A phenylalanine on a helix, with leucine, valine and alanine following along the same face, is the landmark of this site. It belongs to the target, an OmpR/PhoB-type domain-containing protein from the Terrabacteria group, and the binder is a nanobody. All structures and binding outcomes here are computed, and none has been measured.

Target sequence: MPAHQVQRGTEQIALTPLEFDLLVALARKPRQVFTREVLLEQVWGYRHAADTRLVNVHVQRLRSKVETDPEHPEVVLTVRGVGYKAGPP

Starting nanobody: QVQLVESGGGLVQPRGSLRLSCAASGFISSILFMSWYRQAPGKEREMVSTINIRGGRTNYSDSVKGRFTISRDNAKNTVYLHMNSLKPEDTAVYYCNAFLRSGLPWGQGTQVTVSS

Predicted complex (target, then binder):
Amino acid sequence: MPAHQVQRGTEQIALTPLEFDLLVALARKPRQVFTREVLLEQVWGYRHAADTRLVNVHVQRLRSKVETDPEHPEVVLTVRGVGYKAGPP
Amino acid sequence: QVQLVESGGGLVQPRGSLRLSCAASGFISSILFMSWYRQAPGKEREMVSTINIRGGRTNYSDSVKGRFTISRDNAKNTVYLHMNSLKPEDTAVYYCNAFLRSGLPWGQGTQVTVSS
Repeated sequence: MPAHQVQRGTEQIALTPLEFDLLVALARKPRQVFTREVLLEQVWGYRHAADTRLVNVHVQRLRSKVETDPEHPEVVLTVRGVGYKAGPP
Repeated sequence: QVQLVESGGGLVQPRGSLRLSCAASGFISSILFMSWYRQAPGKEREMVSTINIRGGRTNYSDSVKGRFTISRDNAKNTVYLHMNSLKPEDTAVYYCNAFLRSGLPWGQGTQVTVSS
């Protein structure tokens, strides 16, 4: 198999380095909800205010690759009013 | 399903080394990345290191960076944690974890004890 692909069921899934970093950040503390501001700092390295919509865009891209149904996510979850977390084990 | 089996824990002197192994079996093609976590008594489980299964990109917590190395043997479906310059603070149960779309299977853990 190609070294840059991640399989989901029978599919080949390729994550960009940024998508991998985002997913790892969420999975680092599986019970923790991460605010968009924290994710901007941890994944993008921004130390001051930046457009938090950047996080939403990349979550959407990540969901399109790792979710069976991106409109009903099970891997990358939204916690309304707070941020994002990894799905449960 | 994916099954994970950790091994290689034990008692070691300060500044010593250990290599932990995590062998994956079952439906391993669904694994996105594999991680090592640890949990010391009275503490929350924390991620120590992770590796992208296909691309080899790695990540380390600040507390182990420069001392621990994660690697993968693709032929054996096994991930290793090479631990060097061990400190009493590294004493914990070390868990292997696989990140899948359908869940986060964990191994049973392997105890690492660094004598004080």

Numbering is sequential along each chain, without an antibody scheme. The landmark, target Phe20, initially meets binder Phe33 in the CDR1 loop and Thr50, Asn52 and Arg57 in CDR2. Each step alters the parent, meaning the best design so far.

## Step 1: Ser30→Thr

Binder Ser30, in CDR1, has no stable contact with the target. With threonine there, predicted binding is about the same and the parent stays. The added methyl group finds no lasting partner.

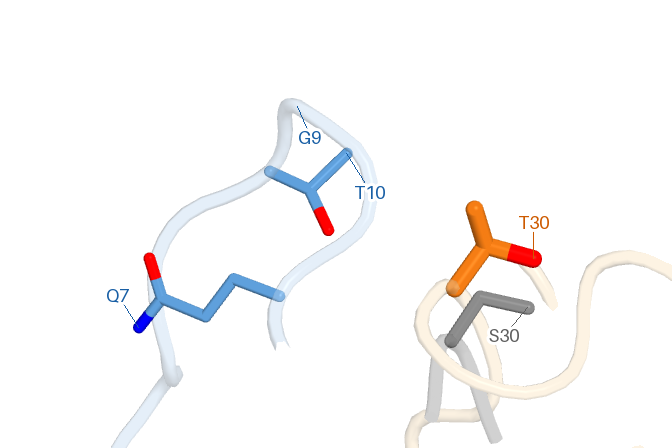
Ser30→Thr, with the old side chain gray, the new one orange, and target Gln7, Gly9 and Thr10 blue. In every panel, a dashed line is a polar contact in that particular model; the text follows the consensus of the predictions, so the two can differ.

## Step 2: Phe27→Asp

This swap puts a negative charge in place of a CDR1 ring that makes no steady target contact. The variant is predicted to bind much like the parent and is set aside. Aspartate stays unengaged too, which probably explains why such different chemistry matters so little.

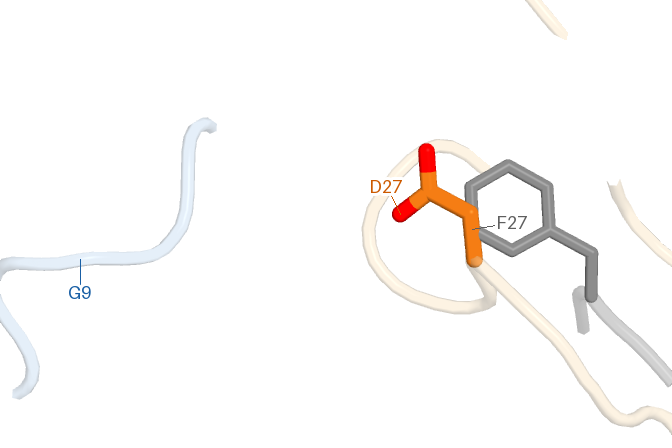
Phe27→Asp, shown with target Gly9.

## Step 3: Gly55→Gln

Binder Gly55, in CDR2, has neither a side chain nor a steady target partner. The glutamine variant is predicted to bind more tightly and becomes the parent. Gln55 rests on target Ala14 and hydrogen-bonds to the Leu15 backbone, suggesting that its amide reaches a previously unused loop. In CDR3, binder Phe99 gains contact with target Ala86, and Arg101 a hydrogen bond to the target's Val66 backbone.

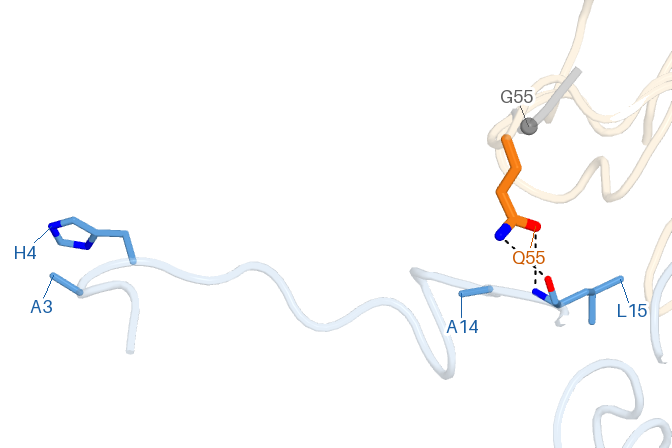
Gly55→Gln with target Ala3, His4, Ala14 and Leu15.

## Step 4: Arg101→Phe/Leu104→Ile

Binder Arg101 lies against target Ile13 and Val66 and hydrogen-bonds to the backbone of Lys65 and Val66. Its CDR3 neighbor Leu104 touches target Pro89. The double swap is predicted to bind far more weakly and is dropped. No reliable pose emerges. Phenylalanine cannot make arginine's hydrogen bonds, but either swap could be responsible.

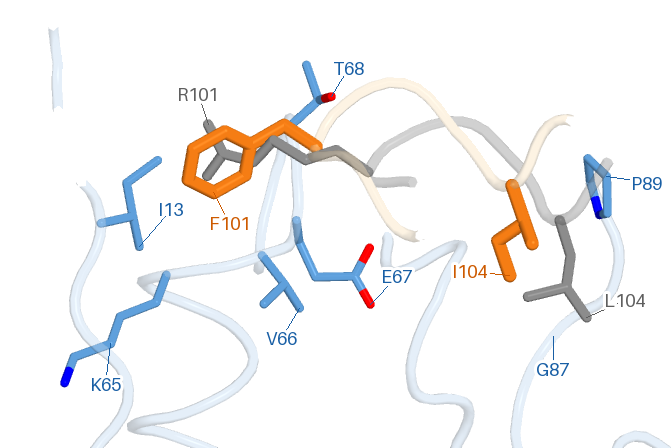
Arg101→Phe/Leu104→Ile with target residues including Ile13, Lys65, Val66 and Pro89.

## Step 5: Ser102→Gly

Binder Ser102, in CDR3, only grazes target Glu74. Removing its side chain leaves predicted binding essentially unchanged, so serine stays. Gly102 forms a backbone hydrogen bond with target Val66 while binder Arg101 loses its own bond there, a trade that may cancel out.

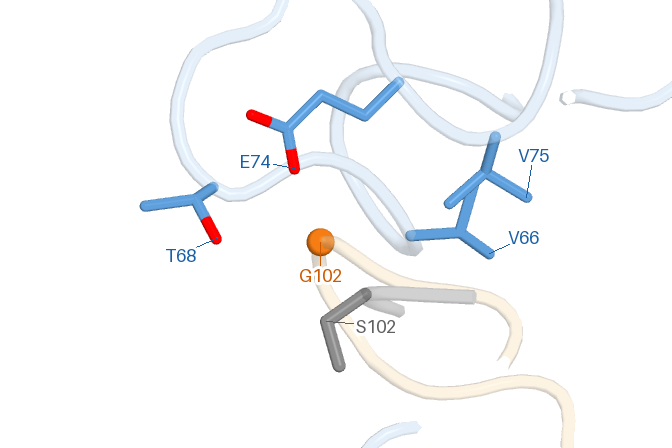
Ser102→Gly with target Val66, Thr68, Glu74 and Val75.

## Step 6: Leu32→Tyr

In CDR1, binder Leu32 leans on target Val66. With tyrosine, the nanobody is predicted to bind more weakly, and the parent stands. The larger, more polar ring may fit poorly, though there is no trustworthy pose to confirm this.

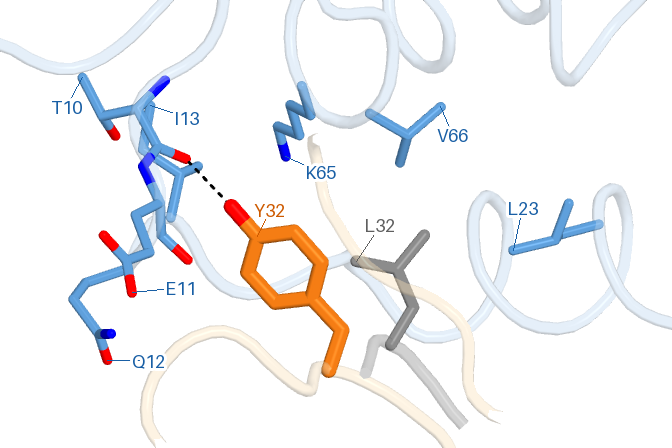
Leu32→Tyr with target residues including Ile13, Leu23 and Val66.

## Step 7: Arg101→Ile/Pro105→Asp

Binder Arg101 holds the backbone of target Lys65 and Val66, whereas Pro105, also in CDR3, has no steady partner. This variant is predicted to bind much more weakly and is discarded. Its placement is uncertain, so lost hydrogen bonds, a loop loosened without proline and the added negative charge all remain possible causes.

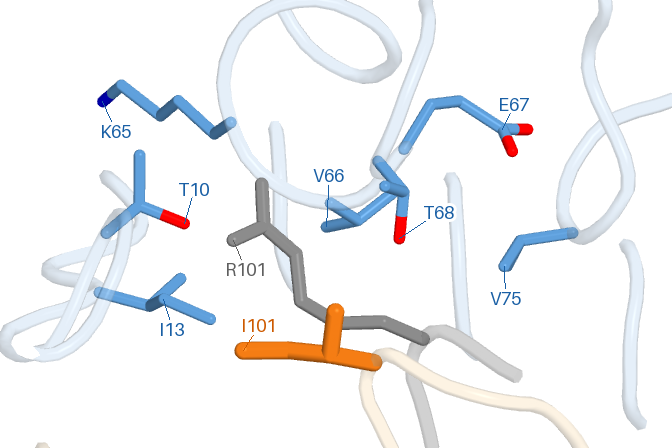
Arg101→Ile, with the variant laid onto the parent's pose, beside target Ile13, Lys65, Val66 and Val75.

## Step 8: Arg57→Leu/Leu104→Gln

Binder Arg57 covers target Pro17 and Phe20 and forms a salt bridge with Asp21, while binder Leu104 sits on target Pro89. Together the swaps give a new parent, predicted to bind far more tightly.

Leu57 gives up the salt bridge but still covers both target rings, and Gln104 hydrogen-bonds to the target's Gly87 backbone. Elsewhere, binder Phe33 gains target Ala27, and binder Leu32 leaves target Val66. Leucine plausibly suits the nonpolar patch better than a charged side chain, but the swaps' contributions cannot be separated.

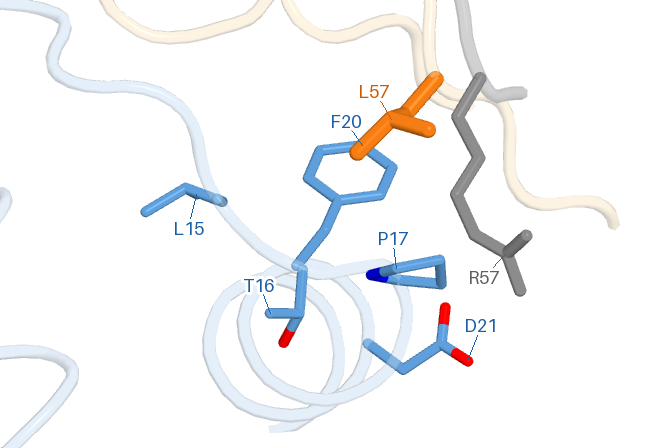
Arg57→Leu with target residues including Pro17, Phe20 and Asp21.

## Step 9: Leu32→Ile/Asn52→Ser

Binder Leu32 now touches target Val75, and binder Asn52 meets target Phe20. The variant is predicted to bind more tightly, and both swaps carry forward. Ile32 merely brushes target Leu23, while Ser52 stays on Phe20. Binder Phe33 gains target Val24, and binder Asn59 reaches Phe20. The smaller serine may let the helix settle closer, although neither swap is tested alone.

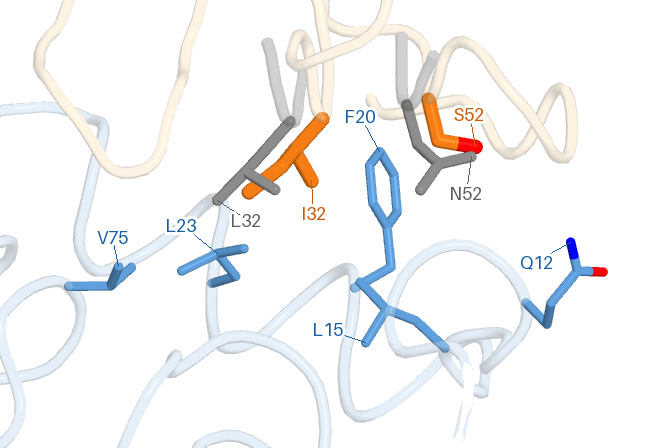
Leu32→Ile/Asn52→Ser with target residues including Phe20, Leu23 and Val75.

## Step 10: Phe33→Leu/Ile51→Val

Binder Phe33 now spans target Phe20, Leu23, Val24 and Ala27, while Ile51 in CDR2 hardly reaches Phe20. Shrinking both gives a design predicted to bind far more weakly, and it is dropped. Leu33 keeps target Phe20 and Leu23 but misses Val24 and Ala27, and Val51 remains marginal. Binder Leu57 also loses target Pro17. Leucine may be a poor substitute for a flat ring, and valine may alter the support beneath CDR2.

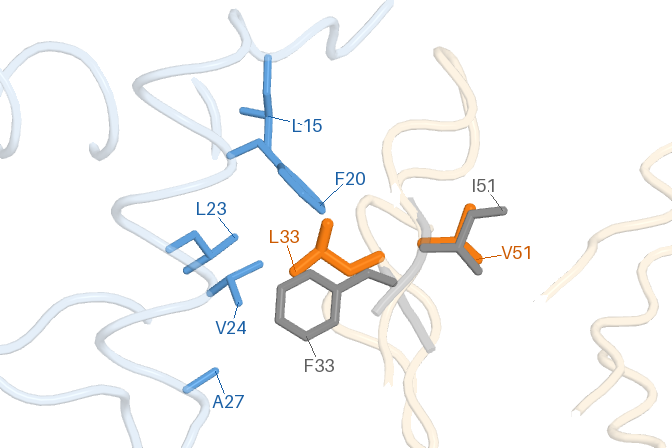
Phe33→Leu/Ile51→Val with target Leu15, Phe20, Leu23, Val24 and Ala27.

## Step 11: Arg54→Lys/Ser102→Gly

Binder Arg54, in CDR2, rests against target Glu11, and binder Ser102 now has no steady partner. Predicted binding hardly moves, so the parent is retained. Lys54 keeps the Glu11 contact and adds a hydrogen bond to its backbone, while Gly102 stays unengaged. Lysine preserves the positive charge and seems an adequate stand-in.

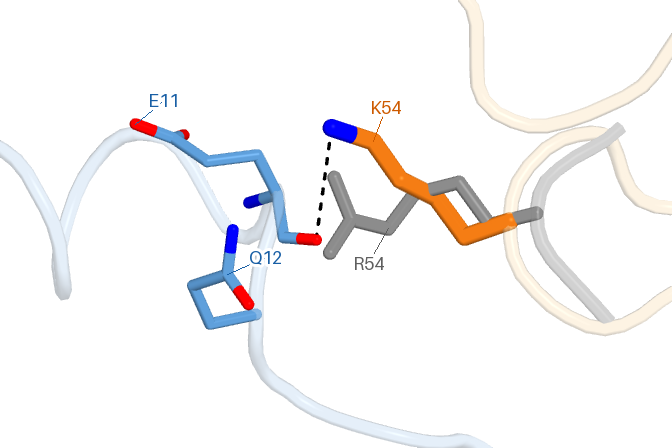
Arg54→Lys with target Glu11 and Gln12.

## Step 12: Phe33→Tyr/Arg54→Lys

The binder ring lying along the target helix gains a hydroxyl, and lysine replaces the arginine on target Glu11. The result is predicted to bind about as tightly as the parent, which stays. Tyr33 retains only target Leu23, and Lys54 moves to target Gln12 and Ala14. The contacts do not explain the level outcome, but keeping an aromatic ring may be what matters.

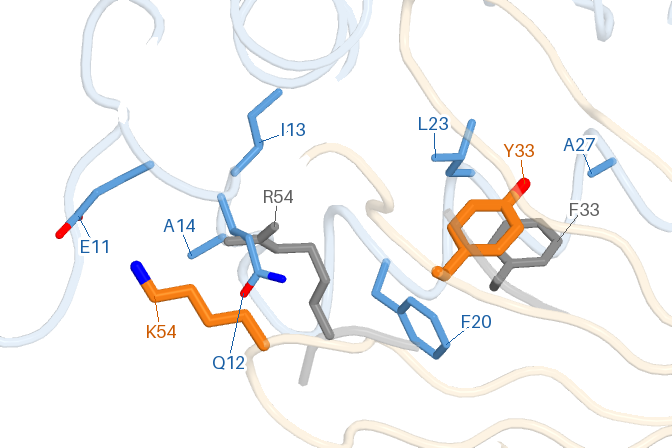
Phe33→Tyr/Arg54→Lys with target residues including Gln12, Ala14, Phe20 and Leu23.

## Step 13: Phe33→Leu/Arg54→Lys

The same binder positions change, with leucine now replacing the ring that reaches from target Phe20 to Ala27. This design is predicted to bind more weakly and is not kept. Leu33 touches target Phe20 and Leu23, and Lys54 skims target Ile13. Only position 33 differs from step 12, which points to a preference for an aromatic side chain.

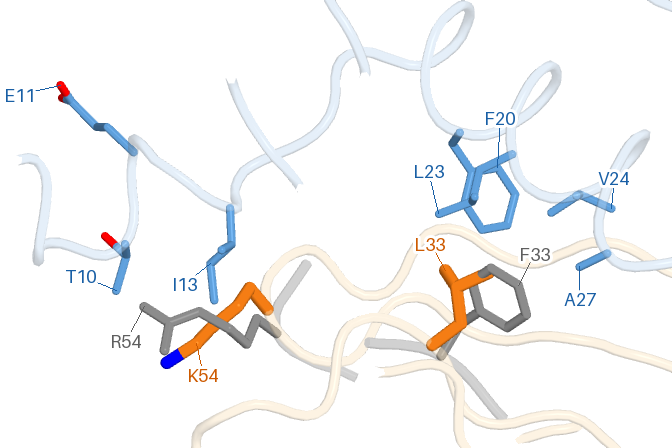
Phe33→Leu/Arg54→Lys with target residues including Ile13, Phe20, Leu23 and Val24.

## Step 14: Arg54→Tyr/Arg101→Phe

Rings replace binder Arg54, on target Glu11, and binder Arg101, which now touches target Val75 and hydrogen-bonds to the Val66 backbone. The nanobody is predicted to bind far more weakly, so both arginines stay. Tyr54 meets target Gln5 and hydrogen-bonds to Gln7, while Phe101 contacts target Arg8, Val66 and Val75. These contacts apparently cannot repay the lost backbone bond or positive charges, though the cost cannot be assigned to either swap.

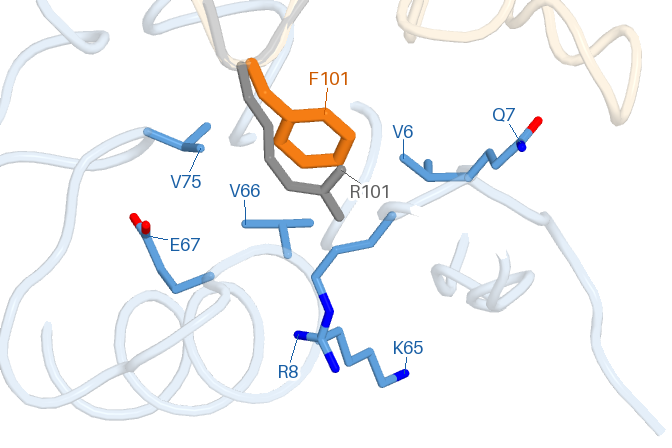
Arg101→Phe with target residues including Arg8, Val66 and Val75.

## Step 15: Arg54→Lys

Here the binder arginine on target Glu11 changes alone. No appreciable difference in binding is predicted, and the parent remains. Lys54 lies against target Ile13, and its shifting partners across variants suggest a loosely held position. This result also implicates Phe33→Leu as the main cause of the loss in step 13.

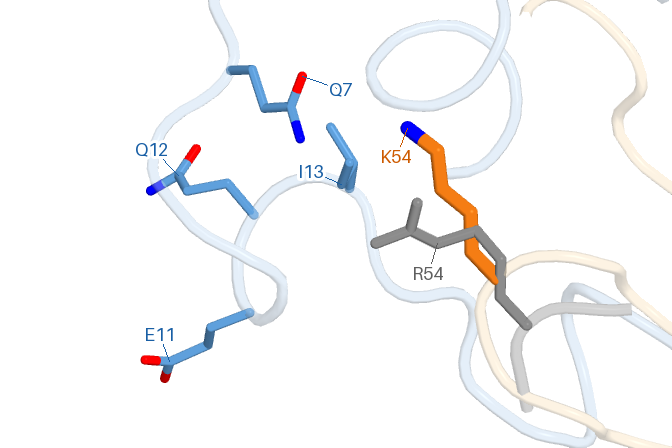
Arg54→Lys with target Gln7, Glu11, Gln12 and Ile13.

## Step 16: Phe33→Leu/Met34→Ile

Binder Phe33, on the target helix, changes along with its CDR1 neighbor Met34, which has no lasting target contact. The variant is predicted to bind more weakly and is set aside. Leu33 again reaches only target Phe20 and Leu23, and Ile34 finds no partner. The missing ring is the likeliest cause.

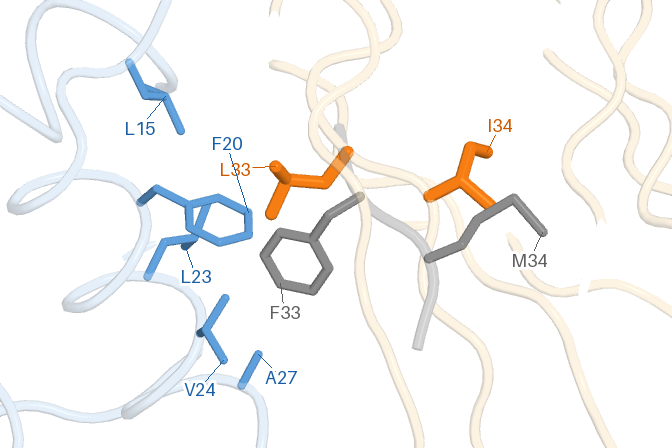
Phe33→Leu/Met34→Ile with target Leu15, Phe20, Leu23, Val24 and Ala27.

## Step 17: Phe33→Leu/Arg101→Gly

These swaps remove the binder's ring from the target helix and its arginine from target Val66 and Val75. Predicted to bind much more weakly, the variant is discarded. Leu33 keeps target Phe20 and Leu23, while Gly101 only grazes target Val66, Glu67 and Thr68. The drop exceeds those in steps 13 and 16, suggesting that losing Arg101 carries its own cost.

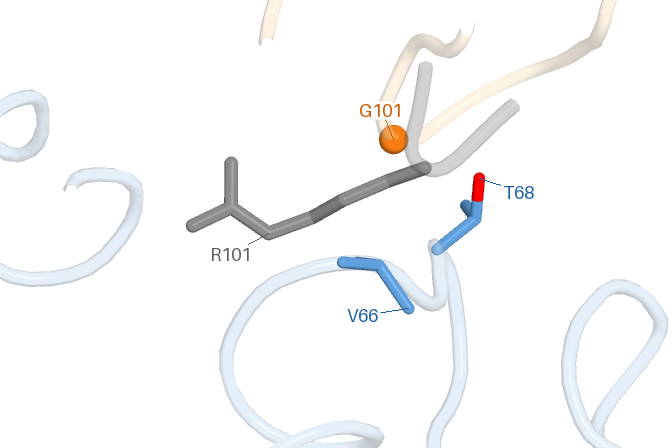
Arg101→Gly, with the parent laid onto the new pose, beside target Val66 and Thr68.

## The resulting design

The best design comes from step 9 and carries Leu32→Ile/Asn52→Ser/Gly55→Gln/Arg57→Leu/Leu104→Gln. It is predicted to bind far more tightly than the starting nanobody, and its interface is modelled with moderate confidence.

Final sequence: QVQLVESGGGLVQPRGSLRLSCAASGFISSIIFMSWYRQAPGKEREMVSTISIRQGLTNYSDSVKGRFTISRDNAKNTVYLHMNSLKPEDTAVYYCNAFLRSGQPWGQGTQVTVSS

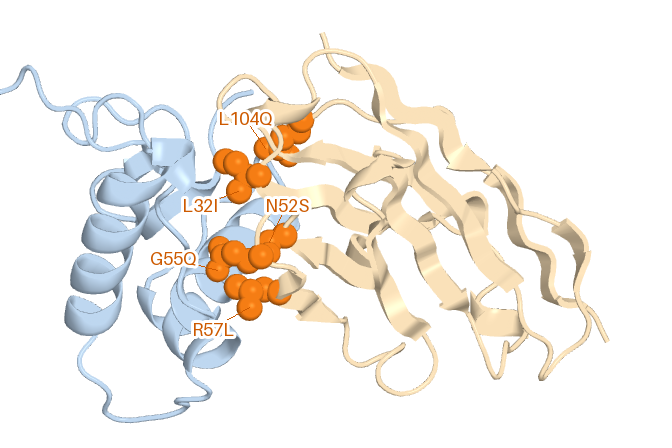
The final complex, with the target pale blue, the binder pale orange and side chains that differ from the start as orange spheres.

## What this target wants

The predictions favor nonpolar cover for the target's helical face of Phe20, Leu23, Val24 and Ala27. Binder position 33 does best with an aromatic ring, phenylalanine or tyrosine, while Met47, Thr50 and Phe99, never varied, add packing. Leucine at 57 and a small serine at 52 appear to suit target Phe20. They share credit with binder Gln104 and Ile32, respectively, although neither of those makes a firm contact in the final model.

Around this patch, the predictions favor long polar side chains that reach the target's loop backbone: binder Gln55 to Leu15, and binder Arg101 to Val66. The case for Arg101 is indirect, since it is never swapped alone, but every variant lacking it is predicted to bind far more weakly.

The swaps tried at binder positions 27, 30 and 102 make little predicted difference, as does lysine at 54. The predictions argue against leucine at 33, tyrosine at 32, and giving up Arg101 for a residue with no hydrogen-bonding side chain.